Scientist: What is the target?

Colleague: A polyketide cyclase from the Terrabacteria group, possibly just one domain. The site is a largely hydrophobic surface of helices, strands and loops, with some charged residues.

Scientist: The target sequence is: MQLANVHERTFHATPDQIGALLADLDAIWPAHITPAPRPQGGLLDAPPMLWQEFVRPGAARAFRVVAPPGIRGEHWFEVWRVEGGAVLRHTIAGEASGEYETIWRERIEPVHDRVLEALFDNLGSLLELH

The starting nanobody, numbered sequentially rather than by an antibody scheme, is: QVQLVESGGGLVQPGGSLRLSCAASGFTLSNYIMAWFRQAPGKEREGVSWLVTDNGFTTYVDSVKDRFTISRHNANNTVYLQMNMLKPEDTAIYYCAAINLILLFLGGEEPTYWGQGTQVTVSS

Co-folded model of the target and the binder:
């Protein structure tokens, strides 16, 4: 199963203003829906294993998901200037197999959609305060 | 406060068995992928097994398939790794981890919670 999920929104702001807010996802995190996914516990010195930020040409921020076996992909933010503002887009591209096809459709994507749109709402609110 | 605490490591001979335990406190296992990772000396940490707590679906890397079994006990909020037919190459520190299933494709965060690790030594 190919995974594809796209969310985008136009803001009355510059790409640099949006990019500055994307640099700290905790500041725009929609905590009323779900707690932010932050590392906790005794392994603060351990190297990252599952999700890795990488440089994707044209992306503001980009991440890989390489485990568990059966679901993987990339997801990234893009910001570009348009007349009167800028567009922010988040894209998932990947694949799922076996039980992860059902888990994606029934559990992951529905909540992802809510969290991401709320994250964009929070970003928009902070842009209005500047 | 959230904690994951591993136990059950030790010294074992090749062909032997161990059962690792991961006790979770401060959160419920639902909506997480519970996982075991290992790190051998001088190597990068690698994932070994995964358990989707919602439906009990399990996944393993090829090198441990048919030898290792991940399972859970809901009543005590504990995840197990049964390791059979152990080999010297299984020698590593074993870590329990909790991965937020729902947020798998958002942000760049690692597993939400990690344990301290437990040593497994398989001596030839």
């Amino acid at each position: 199963m190919q995974l594809a999920n796209v969310h985008e929104r136009t803001f009355h702001a510059t790409p640099d203003q949006i990019g500055a807010l994307l640099a700290d996802l905790d500041a725009i995190w929609p905590a009323h829906i779900t707690p932010a996914p932050r590392p906790q516990g005794g392994l603060l010195d351990a190297p990252p294993m599952l999700w890795q930020e990488f440089v994707r040409p044209g992306a503001a921020r980009a991440f890989r998901v390489v485990a568990p076996p059966g679901i993987r992909g990339e997801h990234w933010f893009e910001v570009w200037r348009v007349e009167g503002g800028a567009v922010l887009r988040h894209t998932i591209a990947g694949e799922a197999s076996g039980e992860y096809e059902t888990i994606w459709r029934e559990r992951i994507e529905p909540v992802h959609d809510r969290v991401l749109e709320a994250l964009f709402d929070n970003l928009g609110s902070l842009l209005e305060l500047h | 406060q959230v904690q994951l605490v591993e136990s059950g490591g030790g010294l074992v001979q090749p062909g032997g068995s161990l059962r690792l335990s991961c006790a979770a406190s401060g959160f419920t296992l639902s909506n997480y992928i519970m996982a075991w990772f290992r790190q051998a000396p001088g190597k990068e940490r690698e994932g070994v097994s995964w358990l989707v707590t919602d439906n009990g679906f399990t996944t393993y890397v090829d090198s441990v398939k048919d030898r290792f079994t991940i399972s859970r006990h809901n009543a005590n909020n504990t995840v197990y790794l049964q390791m059979n037919m152990l080999k010297p190459e299984d020698t590593a520190i074993y870590y329990c981890a909790a991965i937020n299933l729902i947020l798998l494709f958002l942000g760049g965060e690692e597993p939400t919670y990690w344990g301290q690790g437990t040593q497994v030594t398989v001596s030839s």

Colleague: The structures and binding effects here are all predictions, and experiments might disagree.

Scientist: What happens with F57L and L104D in the binder?

Colleague: F57 in CDR2 rests on target E99 and Y100. L104 in CDR3 touches target W51, V65 and I71. The pair is predicted to diminish binding sharply, and no reliable pose emerges. Burying aspartate among hydrophobic groups is probably costly, though F57L may contribute.

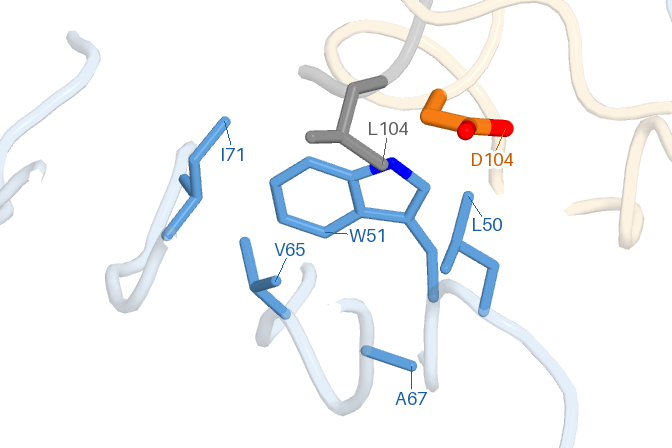
L104D near target W51, V65 and I71, with the old side chain gray, the new one orange and target residues blue. Only one of the repeated predictions is pictured each time, with dashes for its possible hydrogen bonds; the text goes by what most predictions agree on, which may be fewer bonds.

Scientist: And P111E, in CDR3?

Colleague: The proline lies against target W51. Predicted binding is about unchanged. Glutamate forms a salt bridge with target R38, but lost packing elsewhere may offset it.

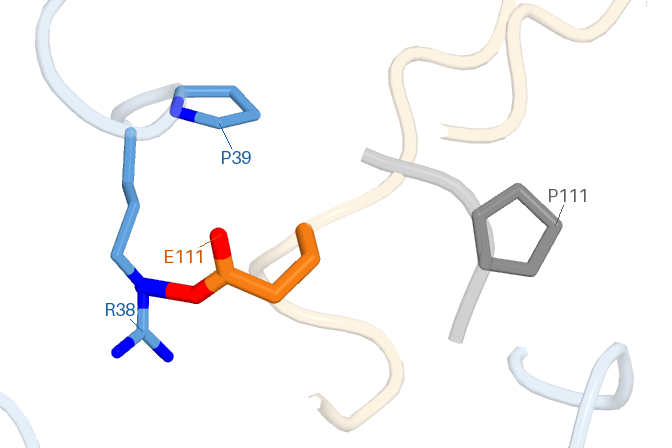
P111E beside target R38 and P39.

Scientist: What about L104V alone?

Colleague: Besides its packing, that leucine makes a backbone hydrogen bond to target W51. Predicted binding is weaker, with an uncertain pose. Valine is hydrophobic too, so leucine's reach or shape seems to matter.

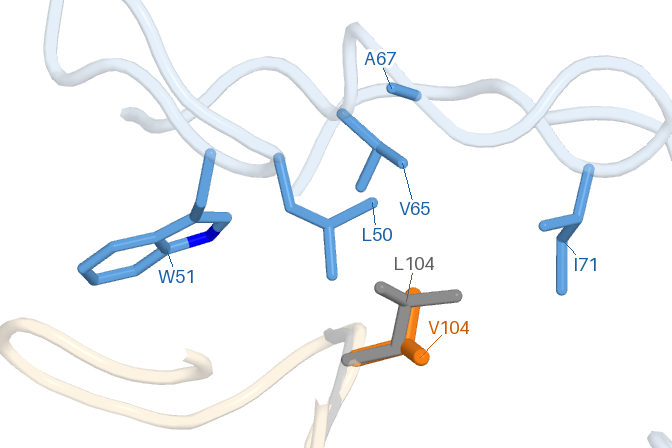
L104V near target W51, V65 and I71.

Scientist: How do F105D and E110I fare?

Colleague: Both are in CDR3. F105 fills a pocket including target V65, I71, H75, I92 and W104, while E110 touches target P48. The calculation disfavors this variant and cannot place it confidently. A charge in that pocket is the likelier cause, though neither mutation is isolated.

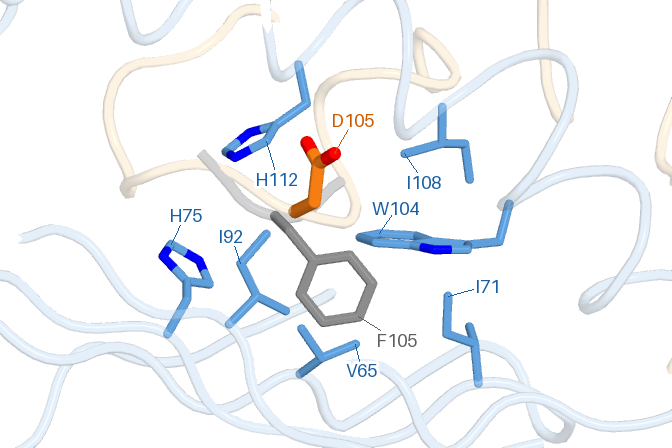
F105D among target I71, H75, I92 and W104.

Scientist: What about L103Q with P111V?

Colleague: Binder L103 contacts target W29 and P37, and P111 contacts target W51. The modelled interface is about as good as before. Glutamine hydrogen-bonds to the backbone of target P35 and valine meets P37, perhaps replacing what is lost.

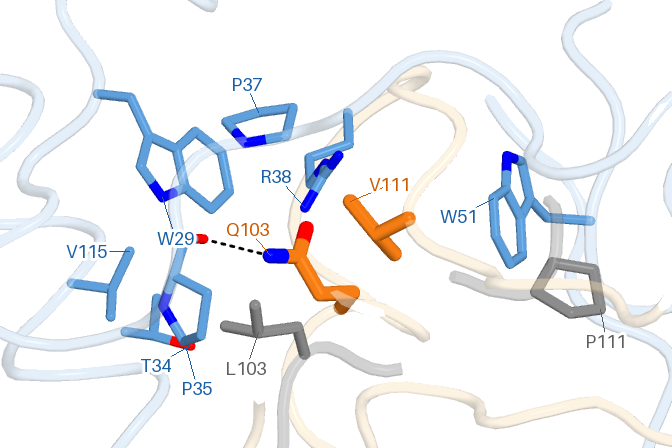
L103Q and P111V near target W29, P35 and P37.

Scientist: And N55T, in CDR2?

Colleague: The asparagine only grazes target E99 and I103. This is a predicted gain, and the variant becomes the current lead. Threonine merely brushes target E99, so the contacts don't explain it.

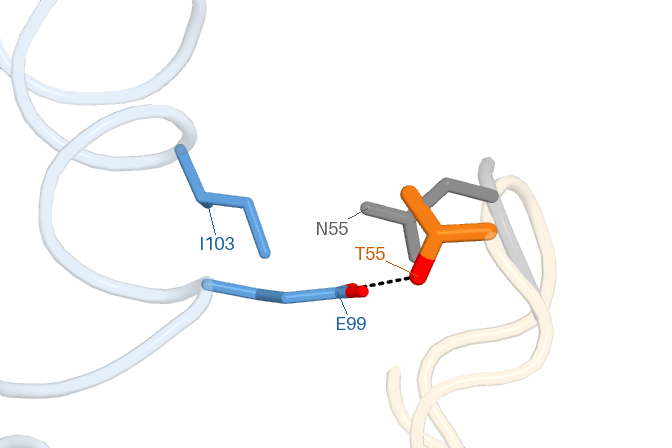
N55T beside target E99 and I103.

Scientist: What do E110L and T112F do to that lead?

Colleague: Here binder E110 touches target W51, and T112 shares a backbone hydrogen bond with target Q40. Predicted binding holds level. Leucine meets target P39 and phenylalanine L50 and W51, apparently trading one set of contacts for another.

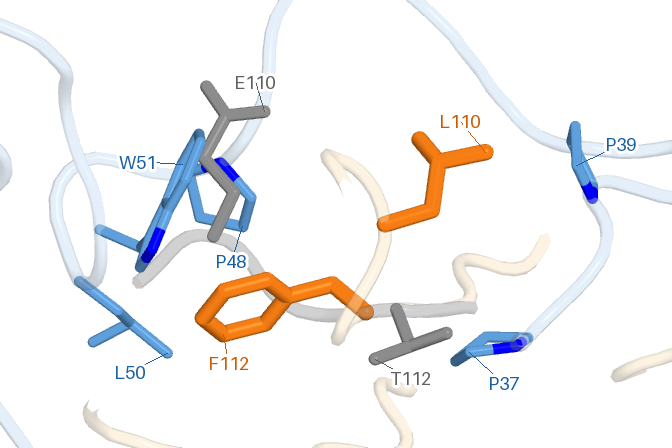
E110L and T112F near target P39, L50 and W51.

Scientist: And V52I with L104R?

Colleague: V52 in CDR2 sits against target Y100 and I103, and binder L104 against target V65 and I71. The result is a large predicted loss, without a dependable pose. Arginine probably suits that hydrophobic patch poorly, but V52I could share the blame.

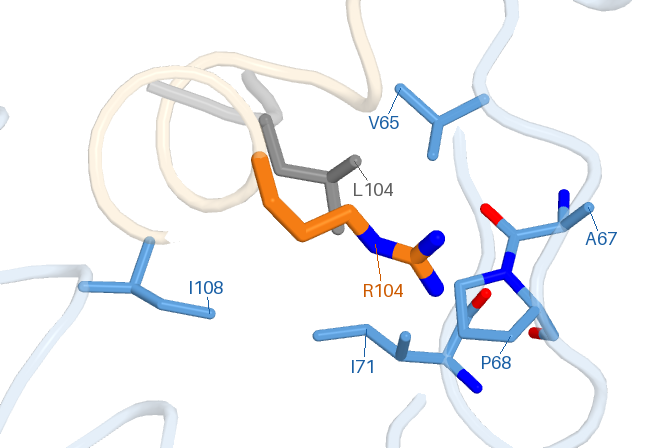
L104R near target V65 and I71, overlaid on the earlier pose.

Scientist: What about E109W and E110W?

Colleague: Both CDR3 glutamates lie against target W51. The calculation has no real preference. Both tryptophans keep that contact, with W109 adding target V65 and W110 adding P39 and A46. The pose shifts and CDR2 contacts rearrange, possibly cancelling any benefit.

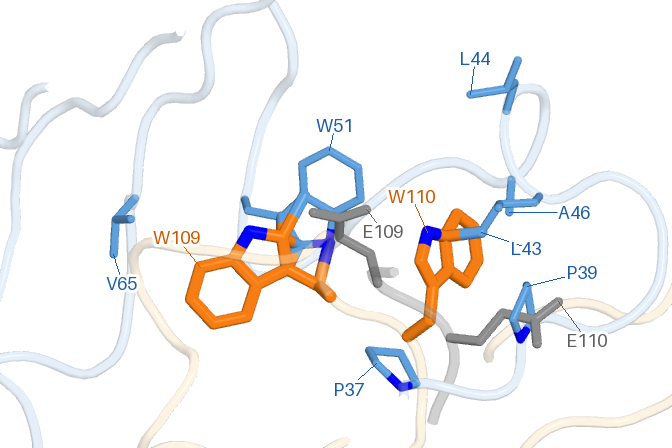
E109W and E110W around target P39, A46, W51 and V65.

Scientist: And N31D with F105W?

Colleague: N31 in CDR1 hydrogen-bonds to target R107, and F105 occupies its pocket. Predicted binding barely moves. Aspartate makes a salt bridge with R107, while tryptophan keeps the pocket contacts and adds target I108. Packing lost by binder L101 and L104 may balance these additions.

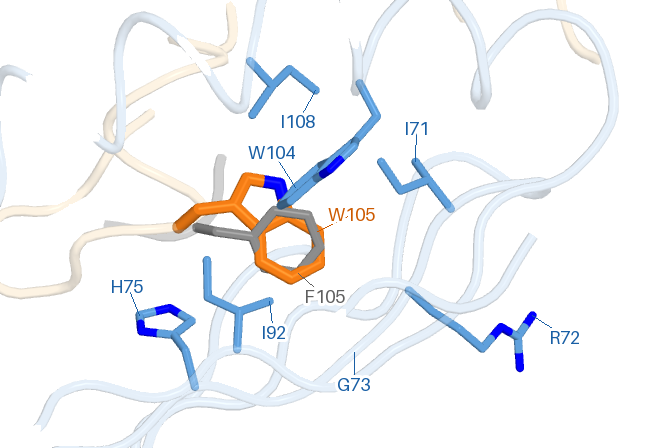
F105W among target I71, H75, W104 and I108.

Scientist: How about N31G with F57Y?

Colleague: Binder N31 has that bond to target R107, and F57 lies on target E99 and Y100. The modelled interface improves, making this the current lead. Glycine has no stable contact, while tyrosine also reaches target I103. That might help, but the mutations' effects can't be separated, and binder L104 actually loses packing.

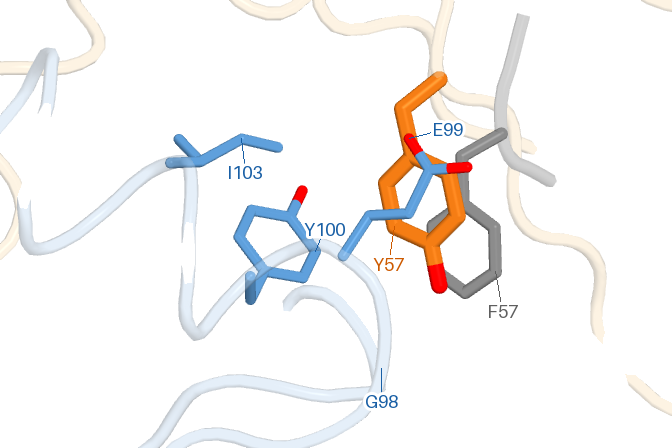
F57Y beside target E99, Y100 and I103.

Scientist: What follows from L103Y with F105W?

Colleague: Binder L103 touches target W29 and P37, and F105 is still in the pocket. Predicted binding is much weaker. Tyrosine gains a hydrogen bond to target D26, but the pose shifts and tryptophan lacks the contacts with target L3, I71, R72 and G73. Since F105W was tolerated alongside N31D, the tyrosine or the combined bulk may be responsible.

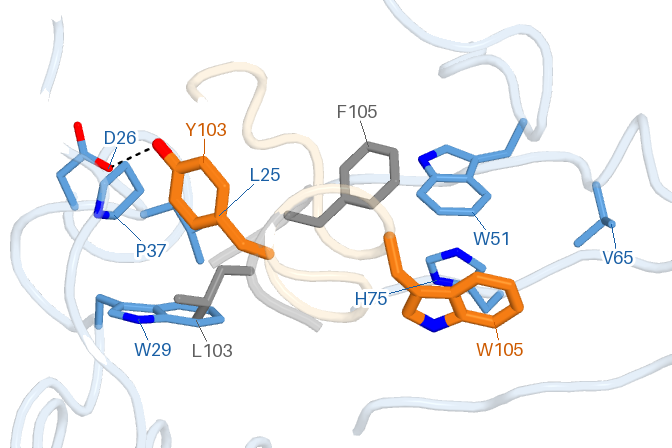
L103Y and F105W near target D26, W29, W51 and H75.

Scientist: And L101W with L106N, both in CDR3?

Colleague: L101 contacts target I103 and I108, and L106 nestles against target W29, H112, V115 and L116. The modelled interface deteriorates badly, leaving no trustworthy pose. Crowding by tryptophan, a polar asparagine in hydrophobic surroundings, or both could explain it.

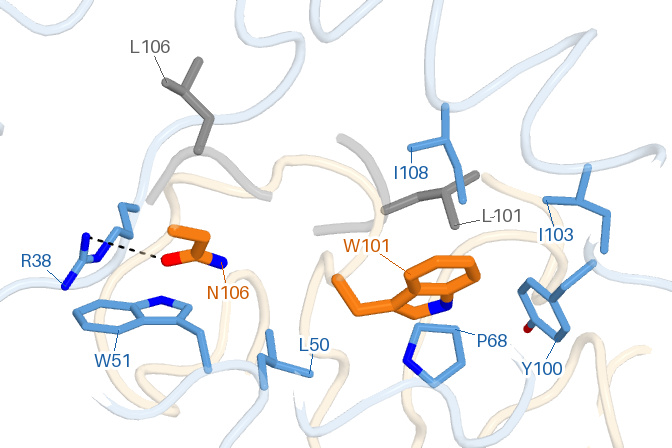
L101W and L106N, with target residues including Y100, I103 and I108.

Scientist: What about I102D with P111S?

Colleague: I102 in CDR3 touches target V111, and binder P111 touches target W51. Together they are predicted to boost binding, giving a new current lead. Aspartate keeps the V111 contact and adds a salt bridge to target R107, while serine meets target P37. Charge pairing is a plausible reason, though serine may also help.

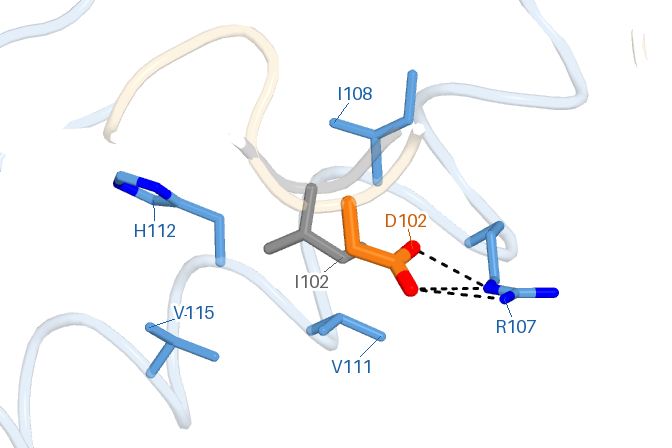
I102D beside target R107 and V111.

Scientist: And T55F with F105T?

Colleague: Binder T55 now rests on target I103, and F105 lines the pocket. Predicted binding stays much the same. F55 touches target I103 and R107. T105 retains target I92 and W104 and hydrogen-bonds to H112, with backbone bonds to H75 and H90. These contacts may compensate for the missing ring.

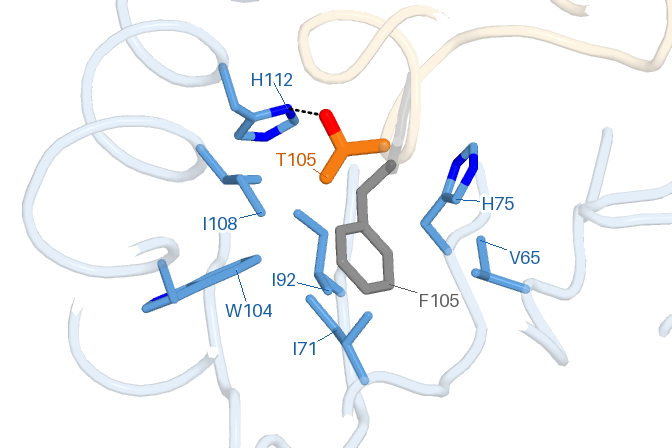
F105T among target H75, I92, W104 and H112.

Scientist: What about D54F with T55A, in CDR2?

Colleague: D54 forms a salt bridge with target R107, and T55 touches target I103. The calculation rates this about equal to the current lead. Phenylalanine lies against both target residues while alanine scarcely reaches I103, so packing may substitute for the salt bridge.

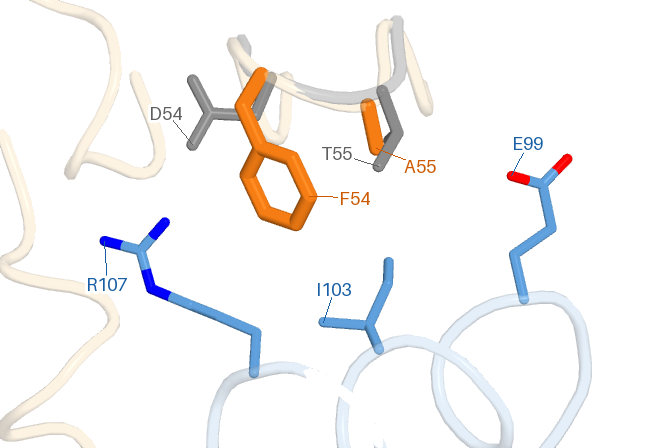
D54F and T55A near target I103 and R107.

Scientist: Which design is best overall?

Colleague: The one carrying N31G, N55T, F57Y, I102D and P111S. Its predicted binding is much stronger than the starting design's, with moderate confidence in the interface.

Its sequence is: QVQLVESGGGLVQPGGSLRLSCAASGFTLSGYIMAWFRQAPGKEREGVSWLVTDTGYTTYVDSVKDRFTISRHNANNTVYLQMNMLKPEDTAIYYCAAINLDLLFLGGEESTYWGQGTQVTVSS

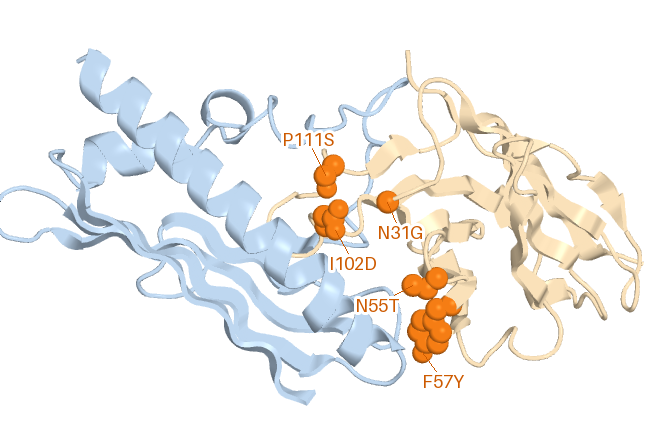
The final complex, with the target pale blue, the binder pale orange and side chains that differ from the start as orange spheres.

Scientist: So what does this target want from a binder?

Colleague: The predictions favor a hydrophobic CDR3 core: L101 against target I103 and I108, L103 and L106 around target W29, L104 by target I71, and F105 in the pocket. The case for leucine is clearest at binder position 104, where even valine is disfavored. Binder position 105 can accept tryptophan or threonine in some combinations.

Around that core, they favor binder W50 on target A67 through P69, T55 and Y57 along the helix bearing target I103, and D102 paired with target R107, although Y57 and D102 each arrived with another mutation. Binder positions 109 to 112 tolerate varied side chains, but extra bulk there brings no predicted gain.

They argue against charges at binder positions 104 and 105, large aromatics at 103 and 105 together, and L101W with L106N, though all of those warnings rest on paired mutations.